Editing a nanobody against an archaeal HPr domain-containing protein

The target, an HPr domain-containing protein from Archaea, or possibly one domain of it: MAISVRLCSGRTSFEVTTGIKIDLIKASGKLKAKVATRHILLLNYMGVDVSMYPSGRMLIKAQNEESSLKIAGYLLDELGLAEPPKT

The starting nanobody: QVQLVETGGGLVQPGGSLRLSCAASGFNFDLLYAGWARQVPGKGLEWVSYIGLAGRTTYQDSVKGRFTISRDNAKSTVYLQMNSLKPEDTAVYYCATMLGVGRFSPGGASWGQGTQVTVSS

The predicted pose of the binder on its target:
Amino acid sequence: MAISVRLCSGRTSFEVTTGIKIDLIKASGKLKAKVATRHILLLNYMGVDVSMYPSGRMLIKAQNEESSLKIAGYLLDELGLAEPPKT
Amino acid sequence: QVQLVETGGGLVQPGGSLRLSCAASGFNFDLLYAGWARQVPGKGLEWVSYIGLAGRTTYQDSVKGRFTISRDNAKSTVYLQMNSLKPEDTAVYYCATMLGVGRFSPGGASWGQGTQVTVSS
């Protein structure tokens, strides 16, 4: 699946579509979430507001596309979801 | 677009140490997942170690406790400290990078030219 980043209409947030499914309950055990449900995590990560969905979609209130990609990459790394395939 | 240059390979006796470096250019290294793979003579390419954007590390079982991967984003460089080297570690070692928001894959990665590590008495 292709990774995509776009600015949400009428907002200062970026949508990052990773295509990597996230178990939000498991993720809430690793991240400090403001709100944690099976359907959404709301968190502030490194001073940036993030909404995270089970599909791997994230809404990130960063200043630009590059910062949004960085935050998304950090989160996937902390969750162990960007790991390379085993040989 | 990403250019990777490995250094630090060489000949070393069993039990010795080497430190490999991989300098990246042509892209923002802060956004890259990074790692090391090796080509053992007569075998295919195998993954050795990886480091993510937040610093999470993984290692092949045969190198755990002996090898340490690290990154210095200010220098756009990833390192592999190899201690207690064994003859079976003899290989060409390749640096690889890929955008950190995707699942790491060999076909999607950028690769260096490789550096030879030879462990021999």

The site takes in the target's helical stretch from E66 to E78, the loop that follows, and nearby I3 and I20. The binder's CDR1 meets the start of that stretch, CDR2 its acidic end and the loop, and CDR3 several nonpolar side chains. Both chains are numbered sequentially, not by an antibody scheme.

None of these binders was made or assayed; structures and outcomes alike are computed. Each trial edits the incumbent, the best design so far, and is compared with it.

Trial 1. What does Y50->E do in CDR2?

Prediction: The modelled interaction gets weaker. Tyrosine rests against target P84. Glutamate keeps that contact but brings a negative charge close to target E83, so repulsion is a likely cost.

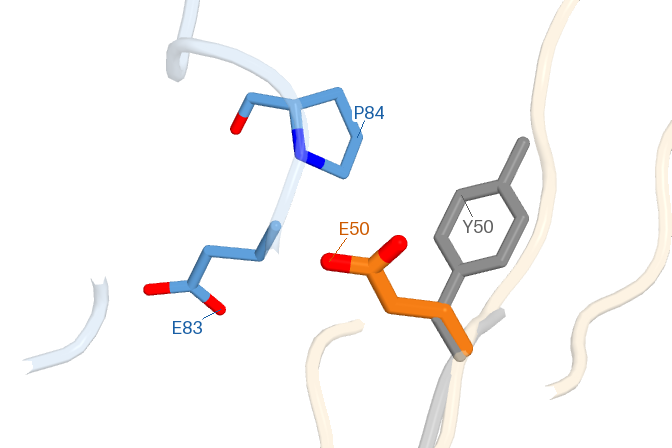
Y50->E beside target E83 and P84, with the old side chain gray, the new one orange and target residues blue. Throughout, dashed lines are the polar contacts of just the one model drawn; a bond that most other predictions lack is treated as absent in the text.

Trial 2. How does Y50->R + V101->Y + G102->T fare, spanning CDR2 and CDR3?

Prediction: It is expected to be a far weaker binder. No reliable pose emerges. Tyrosine may be too large where valine meets target I3, L69 and A72, but the three edits cannot be separated.

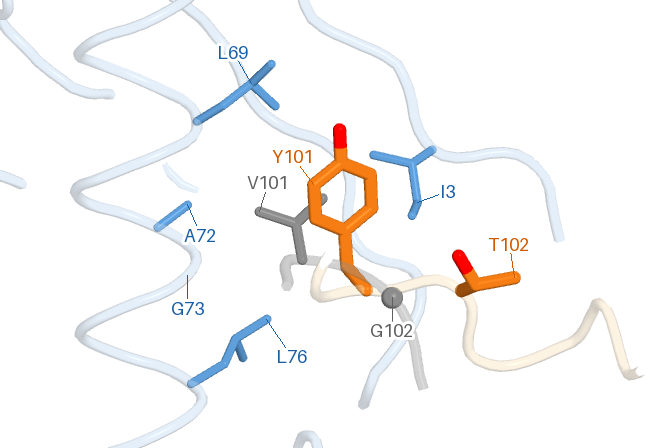
V101->Y + G102->T overlaid on the incumbent's pose, near target I3, L69 and A72.

Trial 3. What follows from L53->W in CDR2?

Prediction: The calculation strongly disfavors it. Leucine lies against target G73 and Y74 while its backbone hydrogen-bonds to D77. The variant has no dependable placement; perhaps the bulky indole cannot sit so close to the helix.

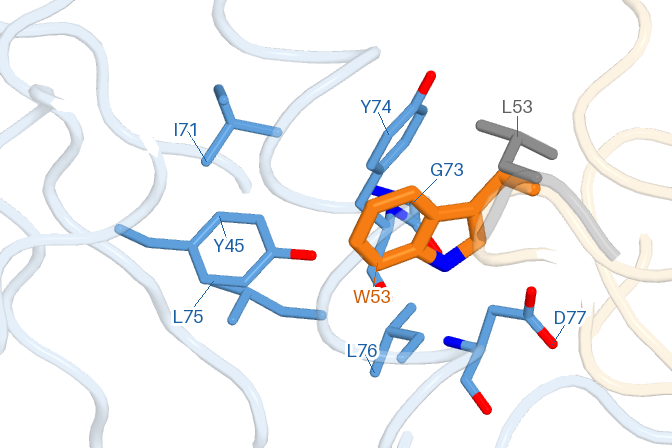
L53->W overlaid on the incumbent's pose, near target G73, Y74 and D77.

Trial 4. What about G52->N + L53->R + A54->P, all in CDR2?

Prediction: The variant is predicted to bind far worse. Its pose is uncertain. In the incumbent, the backbones of L53 and A54 both bond to target D77. Proline lacks an amide hydrogen and could break this arrangement, though either other edit may also matter.

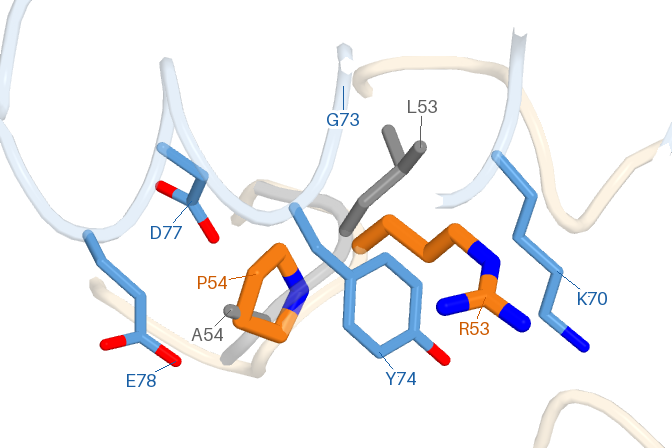
L53->R + A54->P overlaid on the incumbent's pose, near target Y74, D77 and E78.

Trial 5. How does CDR3 respond to G100->P?

Prediction: The modelled interaction gets much weaker. Glycine only grazes target G73, L76 and A82, yet with proline no clear pose remains. The loop may need glycine's small size or backbone freedom.

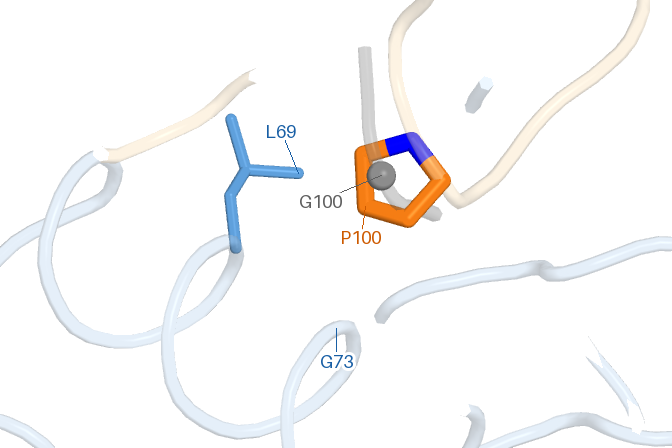
G100->P with target L69 and G73.

Trial 6. What is the effect of G55->H in CDR2?

Prediction: Computed binding is about the same, and the incumbent stays. Both residues bond to target D77 through the backbone, which may explain the tolerance. Elsewhere, binder Y50 gains contact with target A82, and binder V101 loses target A72.

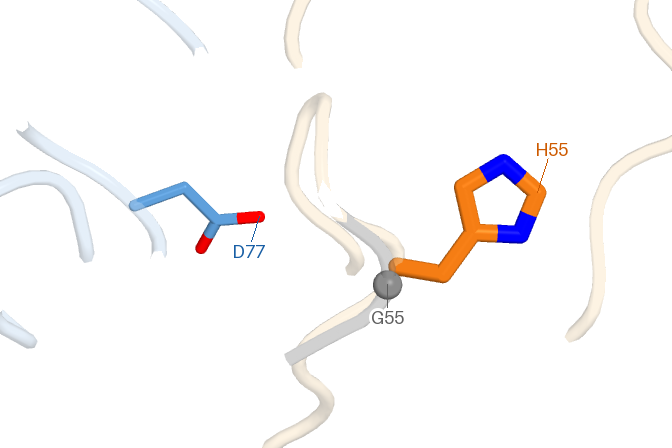
G55->H with target D77.

Trial 7. What happens with L31->F + G52->T + G100->E, one edit in each CDR?

Prediction: A much weaker binder is expected. Leucine fits against target E66, L69 and K70, and both glycines skim the surface. The variant cannot be placed reliably. Every edit adds bulk, so crowding is plausible, but its source is unclear.

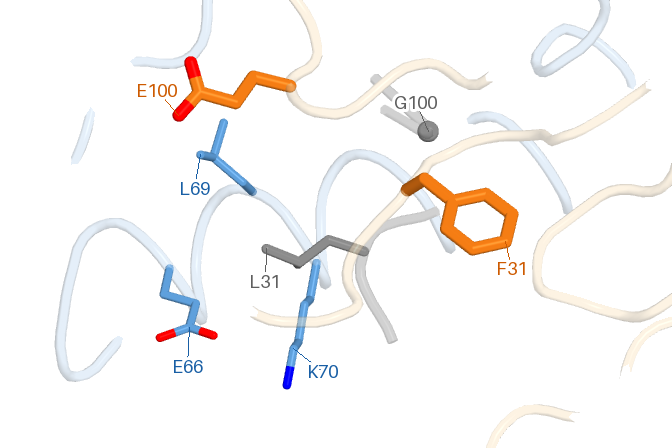
L31->F + G100->E with target E66, L69 and K70.

Trial 8. What does G102->L do in CDR3?

Prediction: This design is predicted to bind better and becomes the incumbent. Glycine hardly reaches the target, whereas leucine lies against its A2 and I3, probably burying more nonpolar surface. Two new hydrogen bonds may also help: binder Y33 to the backbone of target A82, and binder Y50 to target D77.

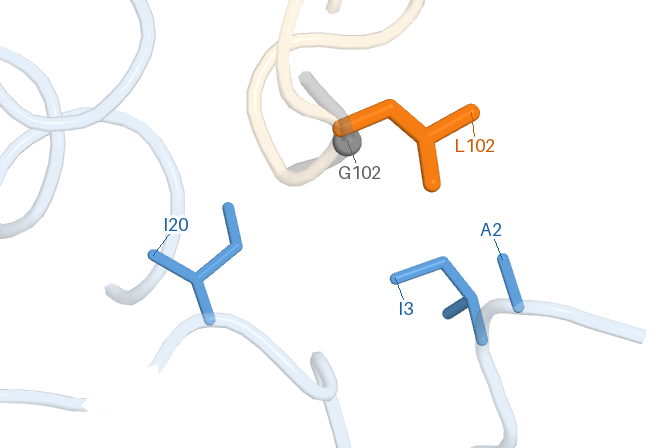
G102->L with target A2, I3 and I20.

Trial 9. How does F104->M fare in CDR3?

Prediction: It is disfavored by the calculation. Both side chains touch target P84, and binder Y50 and R56 even gain contact with target A82 and G80, respectively. The contacts do not explain the decline.

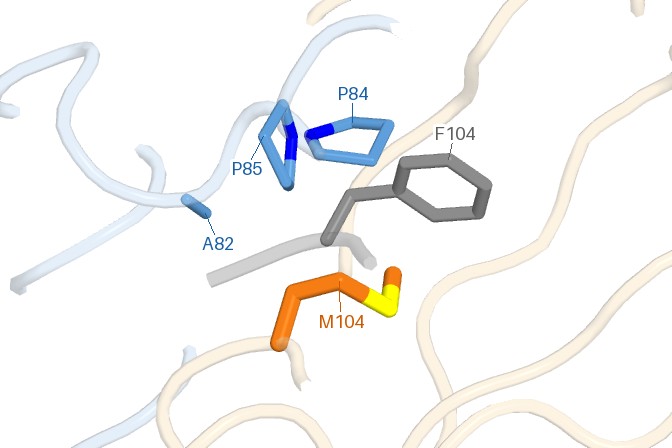
F104->M with target A82, P84 and P85.

Trial 10. What follows from L53->E?

Prediction: The variant is predicted to bind much worse. No trustworthy pose is found. Leucine offers a nonpolar surface to target G73 and Y74, while glutamate would bring a negative charge near target D77 and E78, a likely mismatch.

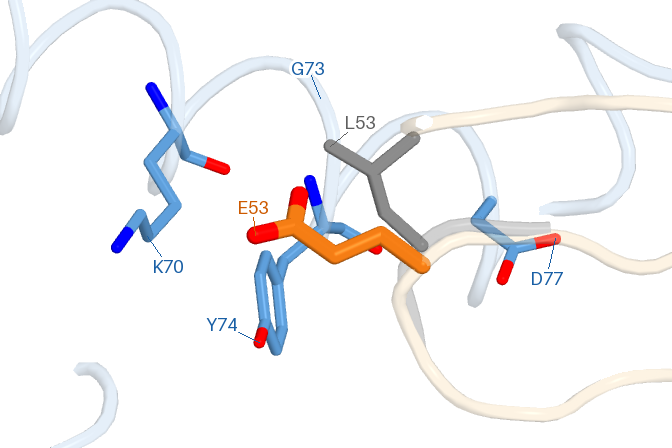
L53->E overlaid on the incumbent's pose, near target G73, Y74 and D77.

Trial 11. What about Y33->M in CDR1?

Prediction: The modelled interaction gets stronger, so M33 joins L102 in the incumbent. Methionine still touches target A82 but gives up tyrosine's hydrogen bond to its backbone. Binder F104 now bonds to that residue, backbone to backbone, suggesting that CDR3 settles more favorably. Binder R56 also gains target G80, while binder V101 loses target L76.

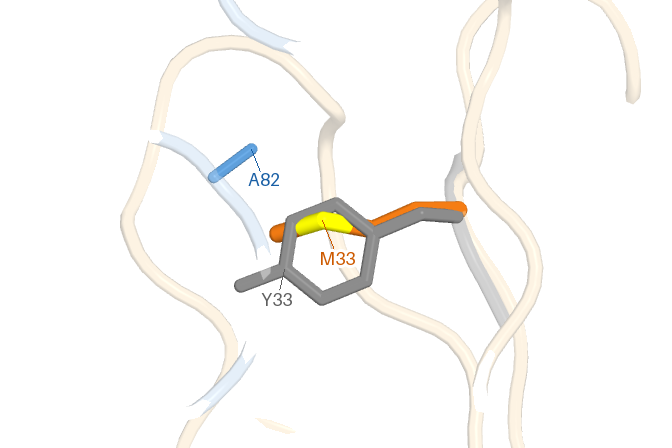
Y33->M with target A82.

Trial 12. What is the effect of L53->Y?

Prediction: The calculation heavily disfavors it. Leucine's fit against target G73 and Y74 gives way to an uncertain pose. As with tryptophan, a large ring may keep the binder's backbone from reaching target D77.

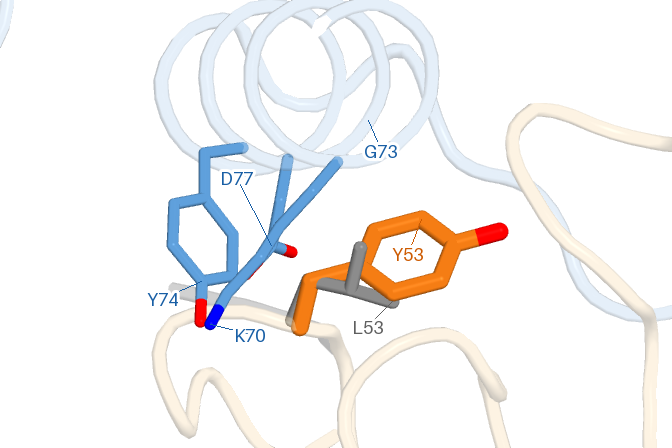
L53->Y with target K70, G73, Y74 and D77.

Trial 13. What happens with L31->P + L53->E + G100->Q?

Prediction: This is expected to be a far weaker binder. Two leucines that lie along the target helix are lost, and no convincing pose remains. L53->E was very damaging alone, so little can be inferred about its partners.

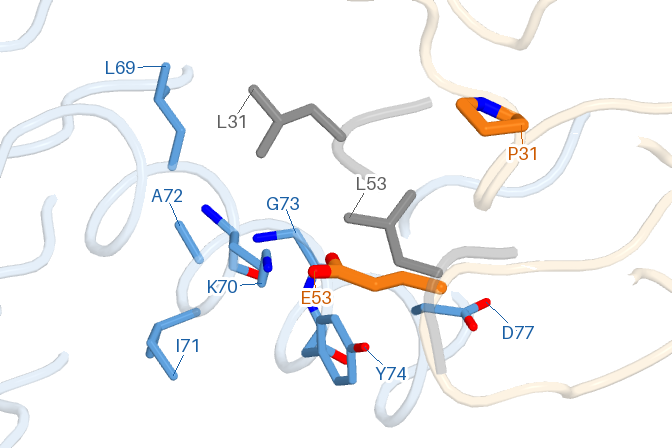
L31->P + L53->E overlaid on the incumbent's pose, near target L69, K70, Y74 and D77.

Trial 14. How does CDR3 respond to L102->Y + R103->S + F104->L?

Prediction: Modelled binding is essentially unchanged, and the edits are not kept. Binder position 102 moves from target I3 to P85, position 103 shifts its hydrogen bond from the backbone of target L81 to that of T18, and position 104 loses steady contact. Binder Y50 and R56 lose their hydrogen bond to target D77 and salt bridge to target E83, respectively. New contacts, including binder framework L45 with target T87, may compensate.

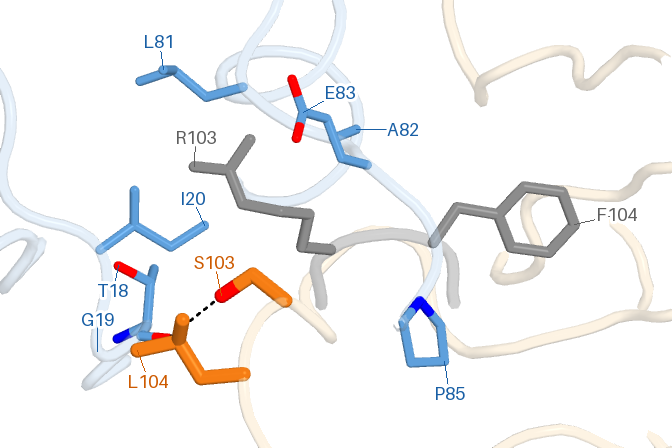
R103->S + F104->L with target T18, L81, A82 and P85.

Trial 15. What does Y50->L + V101->I + L102->Y do?

Prediction: It is predicted to bind about equally well, leaving the incumbent in place. Binder L50 keeps only target P84, losing D77, A82 and E83. Binder I101 trades target I3 for V16 while retaining L69 and A72, and binder Y102 merely brushes the surface. Gains may offset losses, since binder M33 and R103 both pick up target E83.

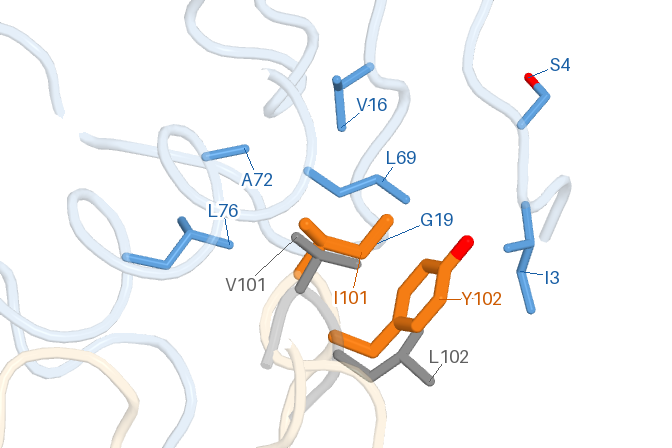
V101->I + L102->Y with target I3, V16, L69 and A72.

Trial 16. How does L53->F + L99->I + F104->L fare?

Prediction: The modelled interaction becomes far weaker. The variant's placement is unresolved. Binder L99 in CDR3 scarcely touches target I3, and F104->L was tolerated in another combination. Suspicion falls on the ring at binder position 53, though this trial does not isolate it.

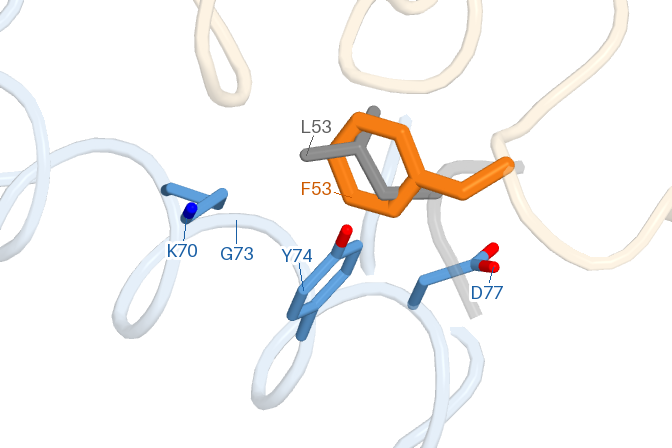
L53->F with target K70, G73, Y74 and D77.

Trial 17. What about Y50->N?

Prediction: A weaker binder is expected. Tyrosine bonds to target D77 and covers A82, E83 and P84; asparagine reaches only P84. Binder R103 also loses its bond to the backbone of target L81. Reduced coverage may be the cause, although leucine lost the same direct contacts without a net cost, perhaps helped by its accompanying edits.

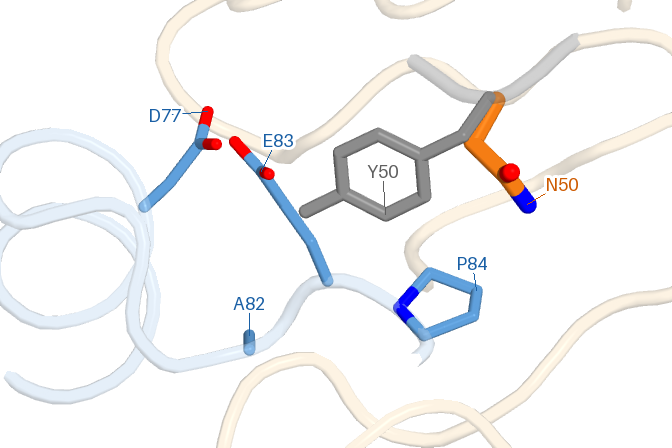
Y50->N with target D77, A82, E83 and P84.

Trial 18. What follows from L31->P on its own?

Prediction: It is strongly disfavored by the calculation. Leucine spans target E66, L69 and K70, whereas the proline variant has no credible pose. Proline probably covers less of the helix and may also distort CDR1.

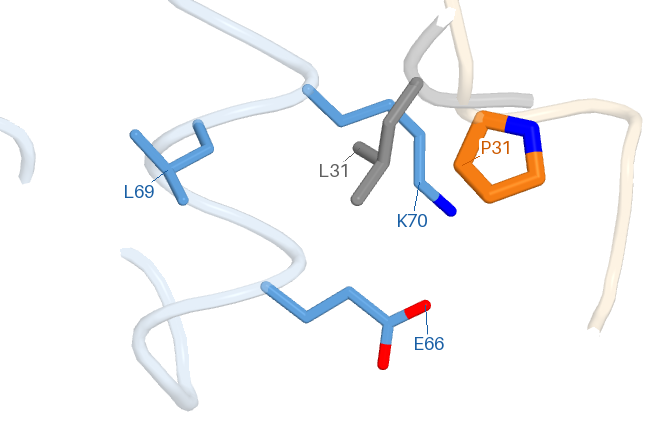
L31->P with target E66, L69 and K70.

Trial 19. What happens with M33->S + L102->K + F104->M?

Prediction: The variant is predicted to bind better and becomes the incumbent. Binder S33 lets go of target A82. Binder K102 still touches target I3, presumably through its hydrocarbon stem, and binder M104 keeps the backbone bond to target A82 and the contact with P84. Binder Y50 switches its hydrogen bond from target D77 to the A82 backbone, and binder R103 adds one to the backbone of target E83. These bonds may account for the gain, but no single edit can be credited; F104->M alone was disfavored in an earlier incumbent.

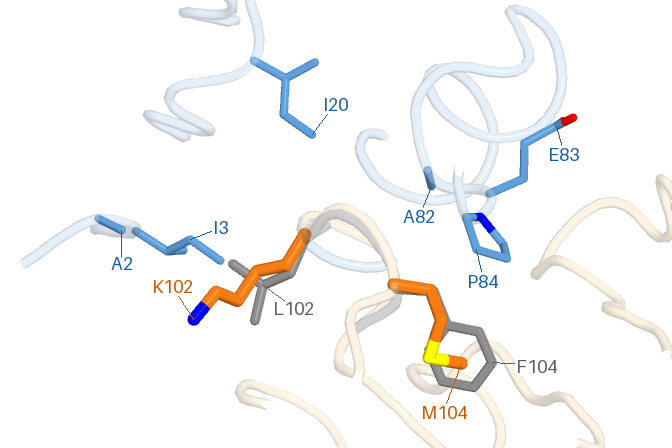
L102->K + F104->M with target I3, A82, E83 and P84.

The design from trial 19 is the best overall and is predicted to bind far better than the start, with a confidently modelled interface. Its net edits are Y33->S + G102->K + F104->M.

Its sequence: QVQLVETGGGLVQPGGSLRLSCAASGFNFDLLSAGWARQVPGKGLEWVSYIGLAGRTTYQDSVKGRFTISRDNAKSTVYLQMNSLKPEDTAVYYCATMLGVKRMSPGGASWGQGTQVTVSS

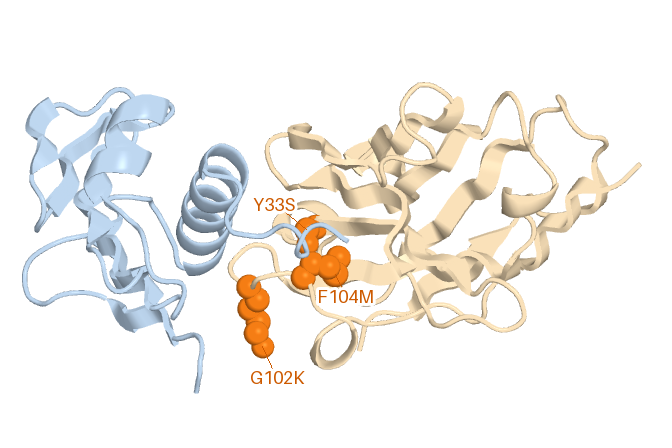
The whole final complex, with the target pale blue, the binder pale orange and side chains that differ from the start as orange spheres.

What does this target want from a binder? Along the helix, the predictions favor leucine at binder positions 31 and 53, with the backbone of binder residues 53 to 56 hydrogen-bonding to target D77. Binder N28, D30 and R56 supply polar partners for target E66, K70 and E83, respectively, though none was varied.

Along the target's L81 to P84 loop, the predictions favor tyrosine at binder position 50 and hydrogen bonds from CDR3 to the target backbone, with phenylalanine or methionine at binder position 104 depending on the other edits. They also suit a compact nonpolar residue at binder position 101, leucine or lysine at 102 to reach target I3, and something less bulky than tyrosine at 33.

On the binder, the predictions disfavor aromatic rings or glutamate at 53, proline at 31 or 100, and glutamate or asparagine at 50. Its glycines at 52 and 100 look safest left alone, although 52 was only ever changed alongside other edits.